The target was a DUF7709 domain-containing protein.

Target sequence: MASGPNTDLAALNSAVLGAKMPEITLPDGSKVQTGTVGALLINIRAYNEAYAAGDKGKTAKLEEAMAATLPLLDRVGMFDLFTPDEWIQGANEGRKTVGKLFKEFKAQQSS

Starting minibinder sequence: SAFLRKKARRLIKFLRKKKPGLSPDAKKGARLLIKEAKKPNPSPKKLQKIADYYAGKHDEVNELKDAVIFFIAFVFDN

All structures and outcomes were computed rather than measured, with each change in binding taken from how a structure predictor scored that variant's interface.

## Design 1: positions 7 and 63

Changing the starting binder's Lys7 to Ser and Glu63 to Leu increased predicted affinity. Glu63, in helix 4, had only grazed a hydrophobic patch formed by target Ile24, Leu26, Val76 and Met78, whereas leucine packed against Ile24 and Val76. In helix 1, Ser7 kept the contact with target Phe82 but gave up the lysine's salt bridge to Glu86. Elsewhere, binder Asp66 gained a hydrogen bond to the backbone of target Gly35.

A nonpolar side chain plausibly suited the patch better than a carboxylate, although neither substitution was tested alone. This design became the incumbent, the best so far and the basis for further substitutions.

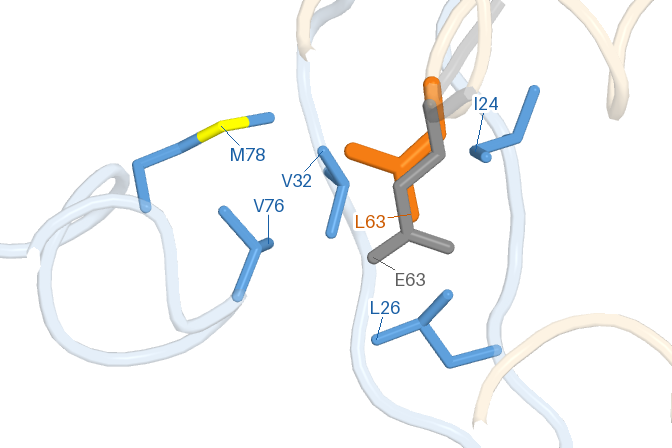
Binder Glu63 to Leu, with the old side chain in gray, the new one in orange and target Ile24, Leu26, Val32, Val76 and Met78 in blue. Each close-up shows one of several predicted models, with close polar atoms joined by dashes; the text counts only contacts that most of the models share.

## Design 2: positions 66 and 74

Asp66 to Thr with Phe74 to Leu produced a large predicted loss. In the incumbent's helix 4, Asp66 had bonded to target Gly35 and touched Val37, while Phe74 lay against target Phe82, Trp87 and Arg95. The variant could not be placed reliably on the target, so its contacts could not show which substitution did the damage.

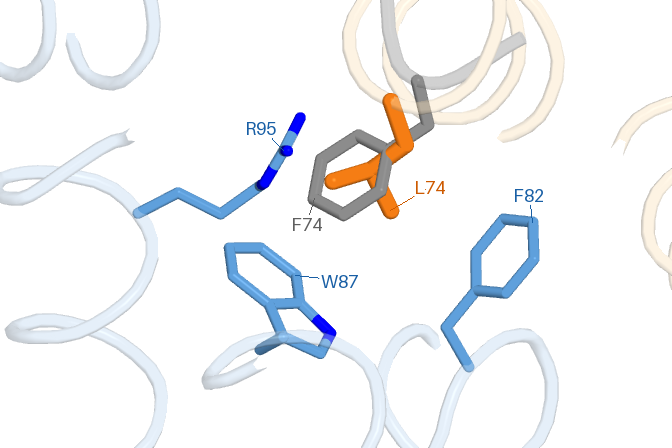
Binder Phe74 to Leu beside target Phe82, Trp87 and Arg95.

## Design 3: positions 67 and 73

Ala67 to Tyr and Ala73 to Ile were together predicted to be strongly deleterious. Both binder alanines had sat close to the target, the first against Met78 and the second against Leu41, with a backbone hydrogen bond to Arg95. Bulkier side chains may have crowded this face of helix 4, but the modelled complex was too uncertain to confirm it.

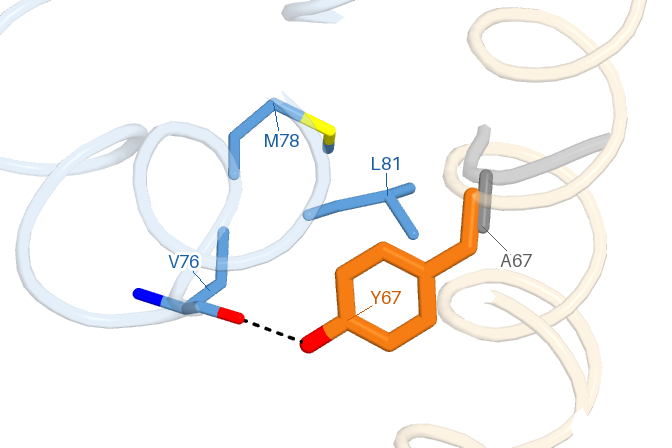
Binder Ala67 to Tyr with target Val76, Met78 and Leu81.

## Design 4: position 73

Ala73 to Glu was predicted to be neutral. The glutamate preserved the contact with target Leu41 and the backbone hydrogen bond to Arg95, and added a salt bridge to that arginine. The cost of desolvating the charges may have offset their attraction. The incumbent was retained, with alanine.

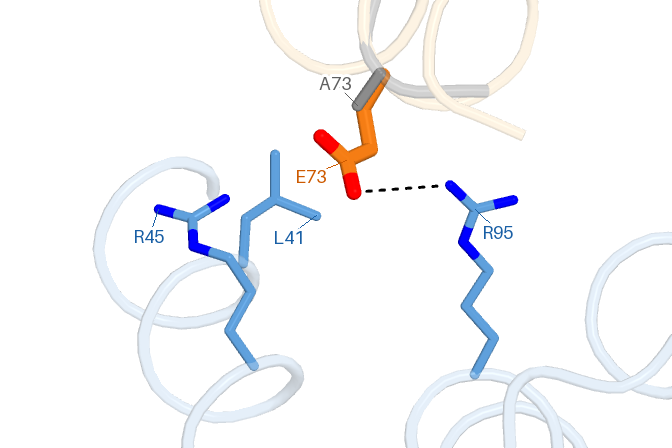
Binder Ala73 to Glu near target Leu41, Arg45 and Arg95.

## Design 5: positions 10 and 70

Predicted affinity decreased sharply with Arg10 to Leu and Phe70 to Asp. Binder Arg10 had formed a hydrogen bond to the backbone of target Leu81 and a salt bridge to Glu86. Binder Phe70 had nestled among target Val37, Met78, Leu81, Phe82 and Trp87. No dependable arrangement emerged for the variant. Removing the polar links or placing a charge in a hydrophobic pocket could each have been responsible.

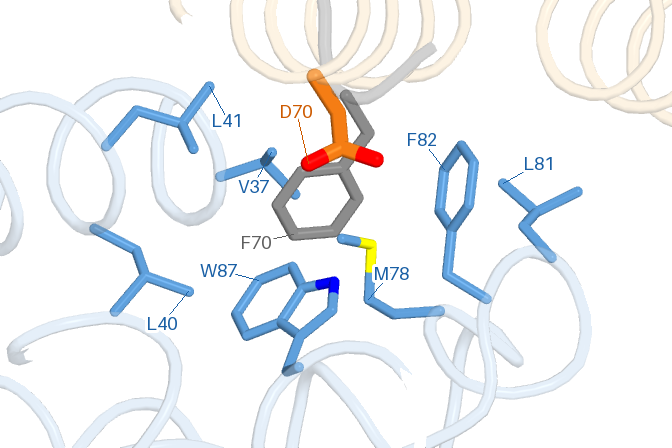
Binder Phe70 to Asp amid target residues including Val37, Met78, Phe82 and Trp87.

## Design 6: position 66

Asp66 to Phe was inferior to the incumbent by the score. The ring packed against target Val37, Leu73 and Met78, but the hydrogen bond to Gly35 disappeared, as did the contacts of binder Phe3, Asp59 and Asn62 with target Phe82, Pro22 and Thr34, respectively. The added packing, and a new salt bridge from binder Lys17 to target Asp80, apparently did not compensate.

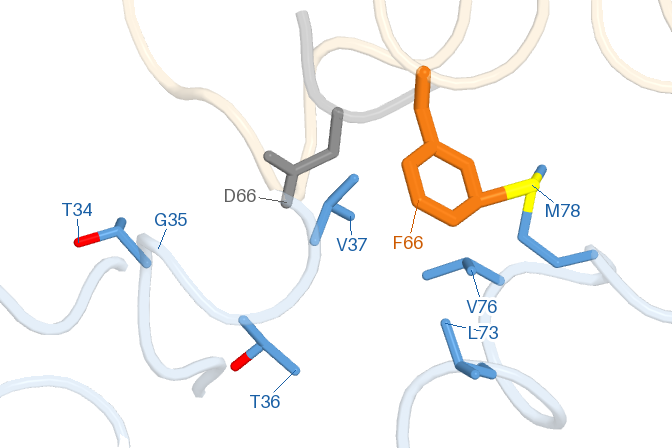
Binder Asp66 to Phe with target residues including Gly35, Val37, Leu73 and Met78.

## Design 7: position 63

Leu63 to Phe lowered predicted affinity. Leucine had reached both Ile24 and Val76 of the target, while phenylalanine kept only Val76. Hydrophobicity alone therefore seemed insufficient, and the branched aliphatic side chain probably matched the patch better than a flat ring.

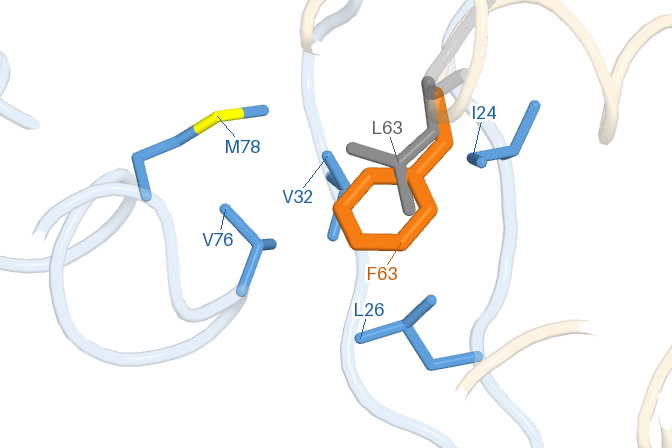
Binder Leu63 to Phe beside target Ile24, Leu26, Val32, Val76 and Met78.

## Design 8: position 66

Asp66 to Glu left predicted affinity essentially unchanged. The longer side chain formed hydrogen bonds to the backbone of target Gly35, Thr36 and Val37, while binder Leu63 lost touch with target Ile24. Backbone amides at the start of a helix commonly welcome a carboxylate, which may explain why either acid served here better than phenylalanine. The incumbent kept Asp66.

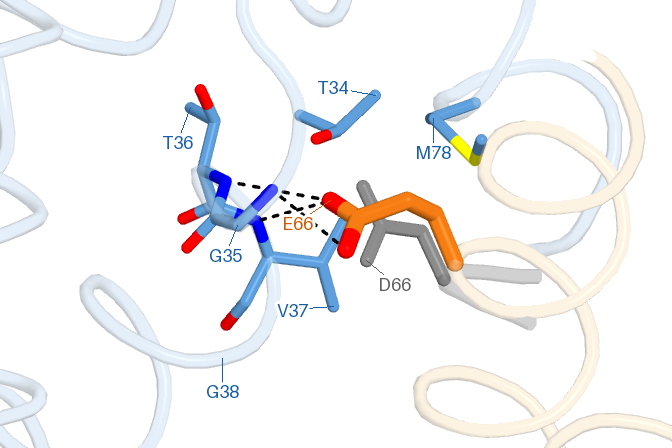
Binder Asp66 to Glu alongside target Thr34 through Gly38 and Met78.

## Design 9: position 59

Asp59 to Tyr brought a predicted loss. The aspartate had rested on target Pro22, whereas tyrosine found no consistent partner. Binder Asp66 also lost its bond to target Gly35, and binder Phe3 and Ala67 parted from target Phe82 and Met78. Such scattered losses suggested a shift in how the whole binder sat.

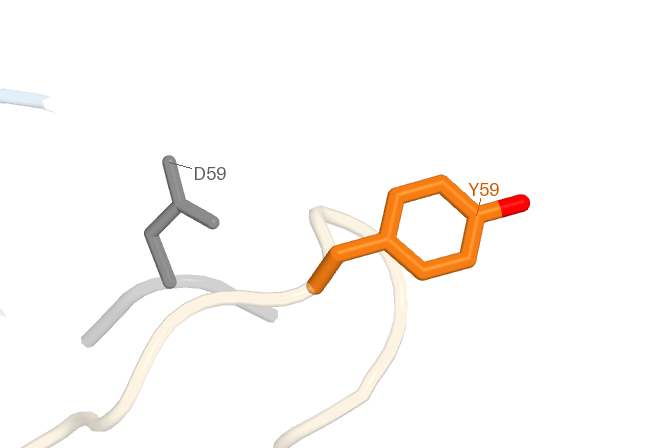
Binder Asp59 to Tyr, with the old binder overlaid on the new pose and no target residue near enough to draw.

## Design 10: position 69

Ile69 to Tyr was predicted to be deleterious. Isoleucine had packed against target Val37, but tyrosine merely brushed Val37 and Leu41. The links from binder Leu63 to target Ile24 and from binder Asp66 to target Gly35 also vanished, perhaps because the larger ring disturbed the seating of helix 4.

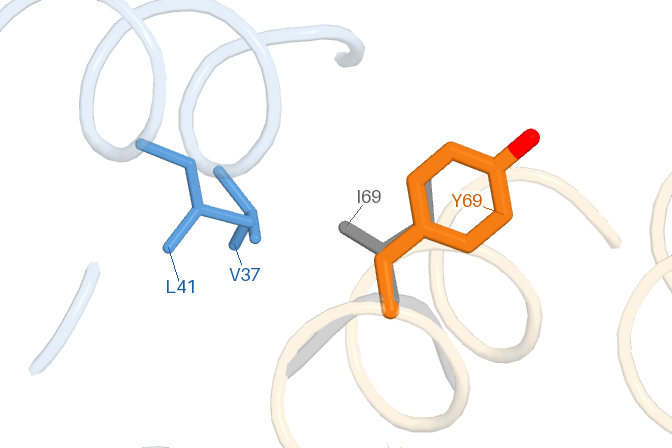
Binder Ile69 to Tyr near target Val37 and Leu41.

## Design 11: positions 10 and 60

With Arg10 to Val and Glu60 to Asp, predicted affinity was far lower, and the binder's placement became uncertain. Glu60 had only skimmed target Ile24, whereas Arg10 had made polar links to target Leu81 and Glu86 that a valine side chain could not supply. As design 5 had also removed this arginine, its loss was the likelier cause, though neither design isolated it.

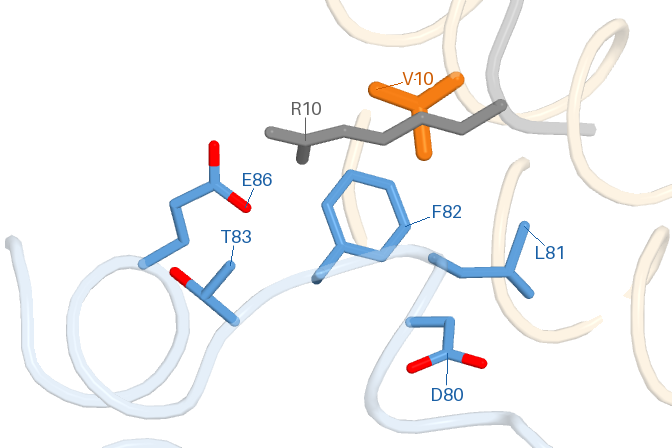
Binder Arg10 to Val with target Asp80, Leu81, Phe82, Thr83 and Glu86.

## Design 12: positions 3 and 67

Phe3 to Leu combined with Ala67 to Arg was inferior by the score. Leu3 still touched target Phe82. Arg67 made hydrogen bonds to the backbone of target Val76 and Gly77 and packed against Met78 and Leu81. However, binder Phe14 lost target Met78, and binder Leu63 exchanged target Val76 for Val32. The arginine may have gained its contacts at its neighbors' expense, although the smaller side chain at position 3 could also have mattered.

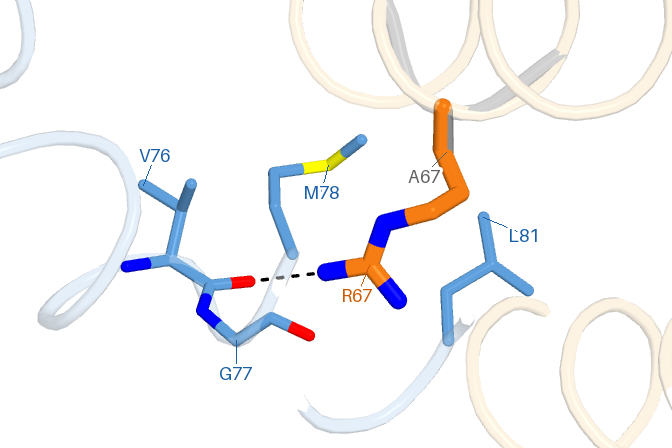
Binder Ala67 to Arg beside target Val76, Gly77, Met78 and Leu81.

## Design 13: position 18

Lys18 to Tyr gave a predicted gain. The lysine, in helix 1, had formed a hydrogen bond to the backbone of target Val76. Tyrosine kept such a bond and also packed against target Leu26 and Val76, probably helping to cover the hydrophobic patch engaged by binder Leu63. This design became the incumbent.

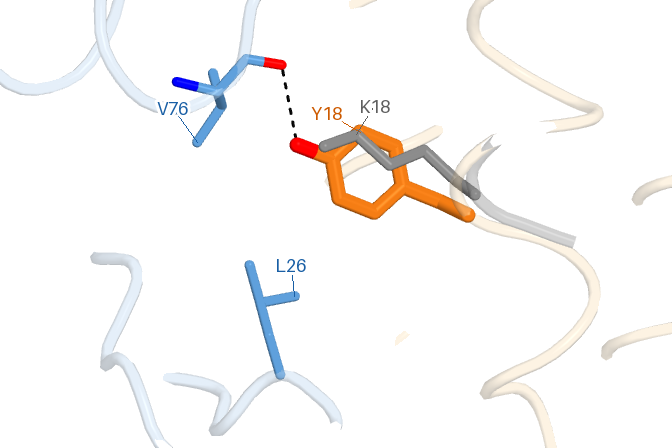
Binder Lys18 to Tyr next to target Leu26 and Val76.

## Design 14: positions 59 and 62

Asp59 to Pro with Asn62 to Gln decreased predicted affinity. Both original residues had touched target Pro22, and neither replacement did. Pro59 barely reached target Ile24, while Gln62 kept target Thr34 and picked up Met21. Binder Leu63 and Asp66 also lost their links to target Ile24 and Gly35. Proline might have altered the local helix geometry, but the two effects could not be separated.

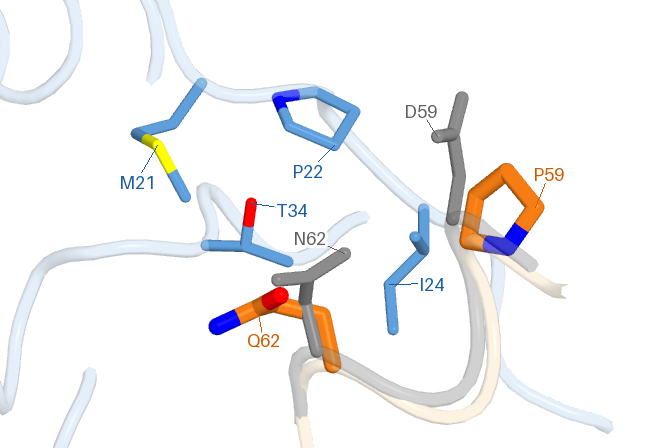
Binder Asp59 to Pro and Asn62 to Gln with target Met21, Pro22, Ile24 and Thr34.

## Design 15: positions 6 and 74

Lys6 to Leu together with Phe74 to Met was predicted to be beneficial. Leu6 surrendered a salt bridge to target Glu86 and scarcely touched that residue. Met74 kept the phenylalanine's target partners, Phe82, Trp87 and Arg95, and binder Phe70 gained contact with target Phe79. Flexible methionine may have fitted more easily, but the contacts offered no clear explanation. Both substitutions passed into the new incumbent.

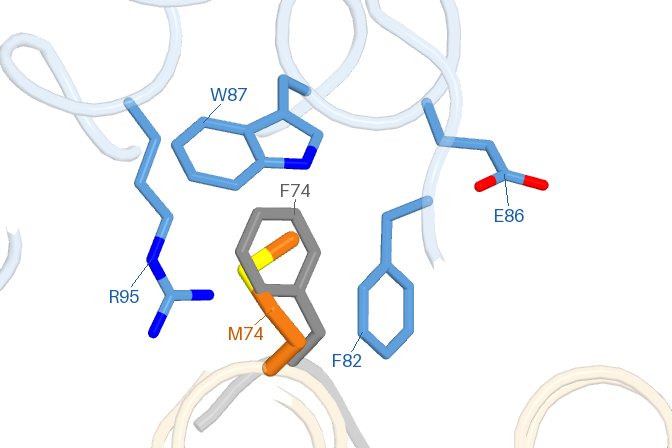
Binder Phe74 to Met near target Phe82, Glu86, Trp87 and Arg95.

## Design 16: position 70

Phe70 to Leu yielded a large predicted gain. Leucine retained target Val37, Met78, Phe82 and Trp87 while relinquishing Phe79 and Leu81. Binder Ile69 regained contact with target Val37, and binder Phe14 lost target Leu81. Since the smaller residue had fewer partners, the benefit probably came from shape, with leucine keeping the pocket nonpolar while letting helix 4 settle better. The substitution was kept.

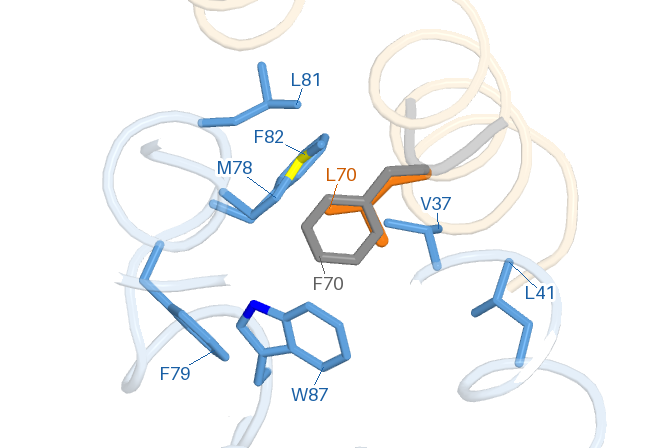
Binder Phe70 to Leu among target residues including Val37, Met78, Phe79, Leu81, Phe82 and Trp87.

## The resulting binder

Design 16 was the best overall, with far higher predicted affinity than the start. It carried Lys6 to Leu, Lys7 to Ser, Lys18 to Tyr, Glu63 to Leu, Phe70 to Leu and Phe74 to Met.

Final sequence: SAFLRLSARRLIKFLRKYKPGLSPDAKKGARLLIKEAKKPNPSPKKLQKIADYYAGKHDEVNLLKDAVILFIAMVFDN

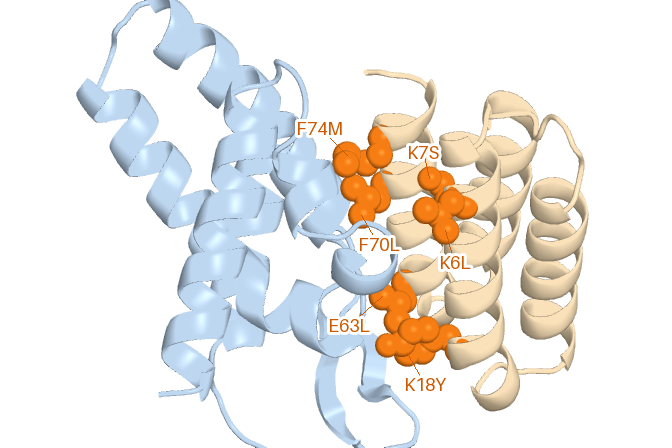
The final complex, with the target in pale blue, the binder in pale orange and side chains that differ from the start as orange spheres.

The predictions favored medium-sized nonpolar side chains along binder helix 4. Leucine surpassed phenylalanine both at position 70, facing target Val37, Met78, Phe82 and Trp87, and at position 63, facing target Ile24 and Val76. Binder Ile69 and Met74 extended this surface, although methionine was tested only in a pair. On helix 1, Tyr18 was preferred to lysine beside target Leu26 and Val76.

The favored polar groups were a carboxylate at binder position 66, directed at the target backbone around Gly35, and probably Arg10, engaging target Leu81 and Glu86. The best designs also kept Asp59 and a small Ala67, while position 73 accepted alanine or glutamate.

The predictions disfavored the aromatic replacements tried at binder positions 59, 63, 66 and 69. On the weaker evidence of paired substitutions, they also argued against bulk at position 67, a negative charge at position 70 and the removal of Arg10.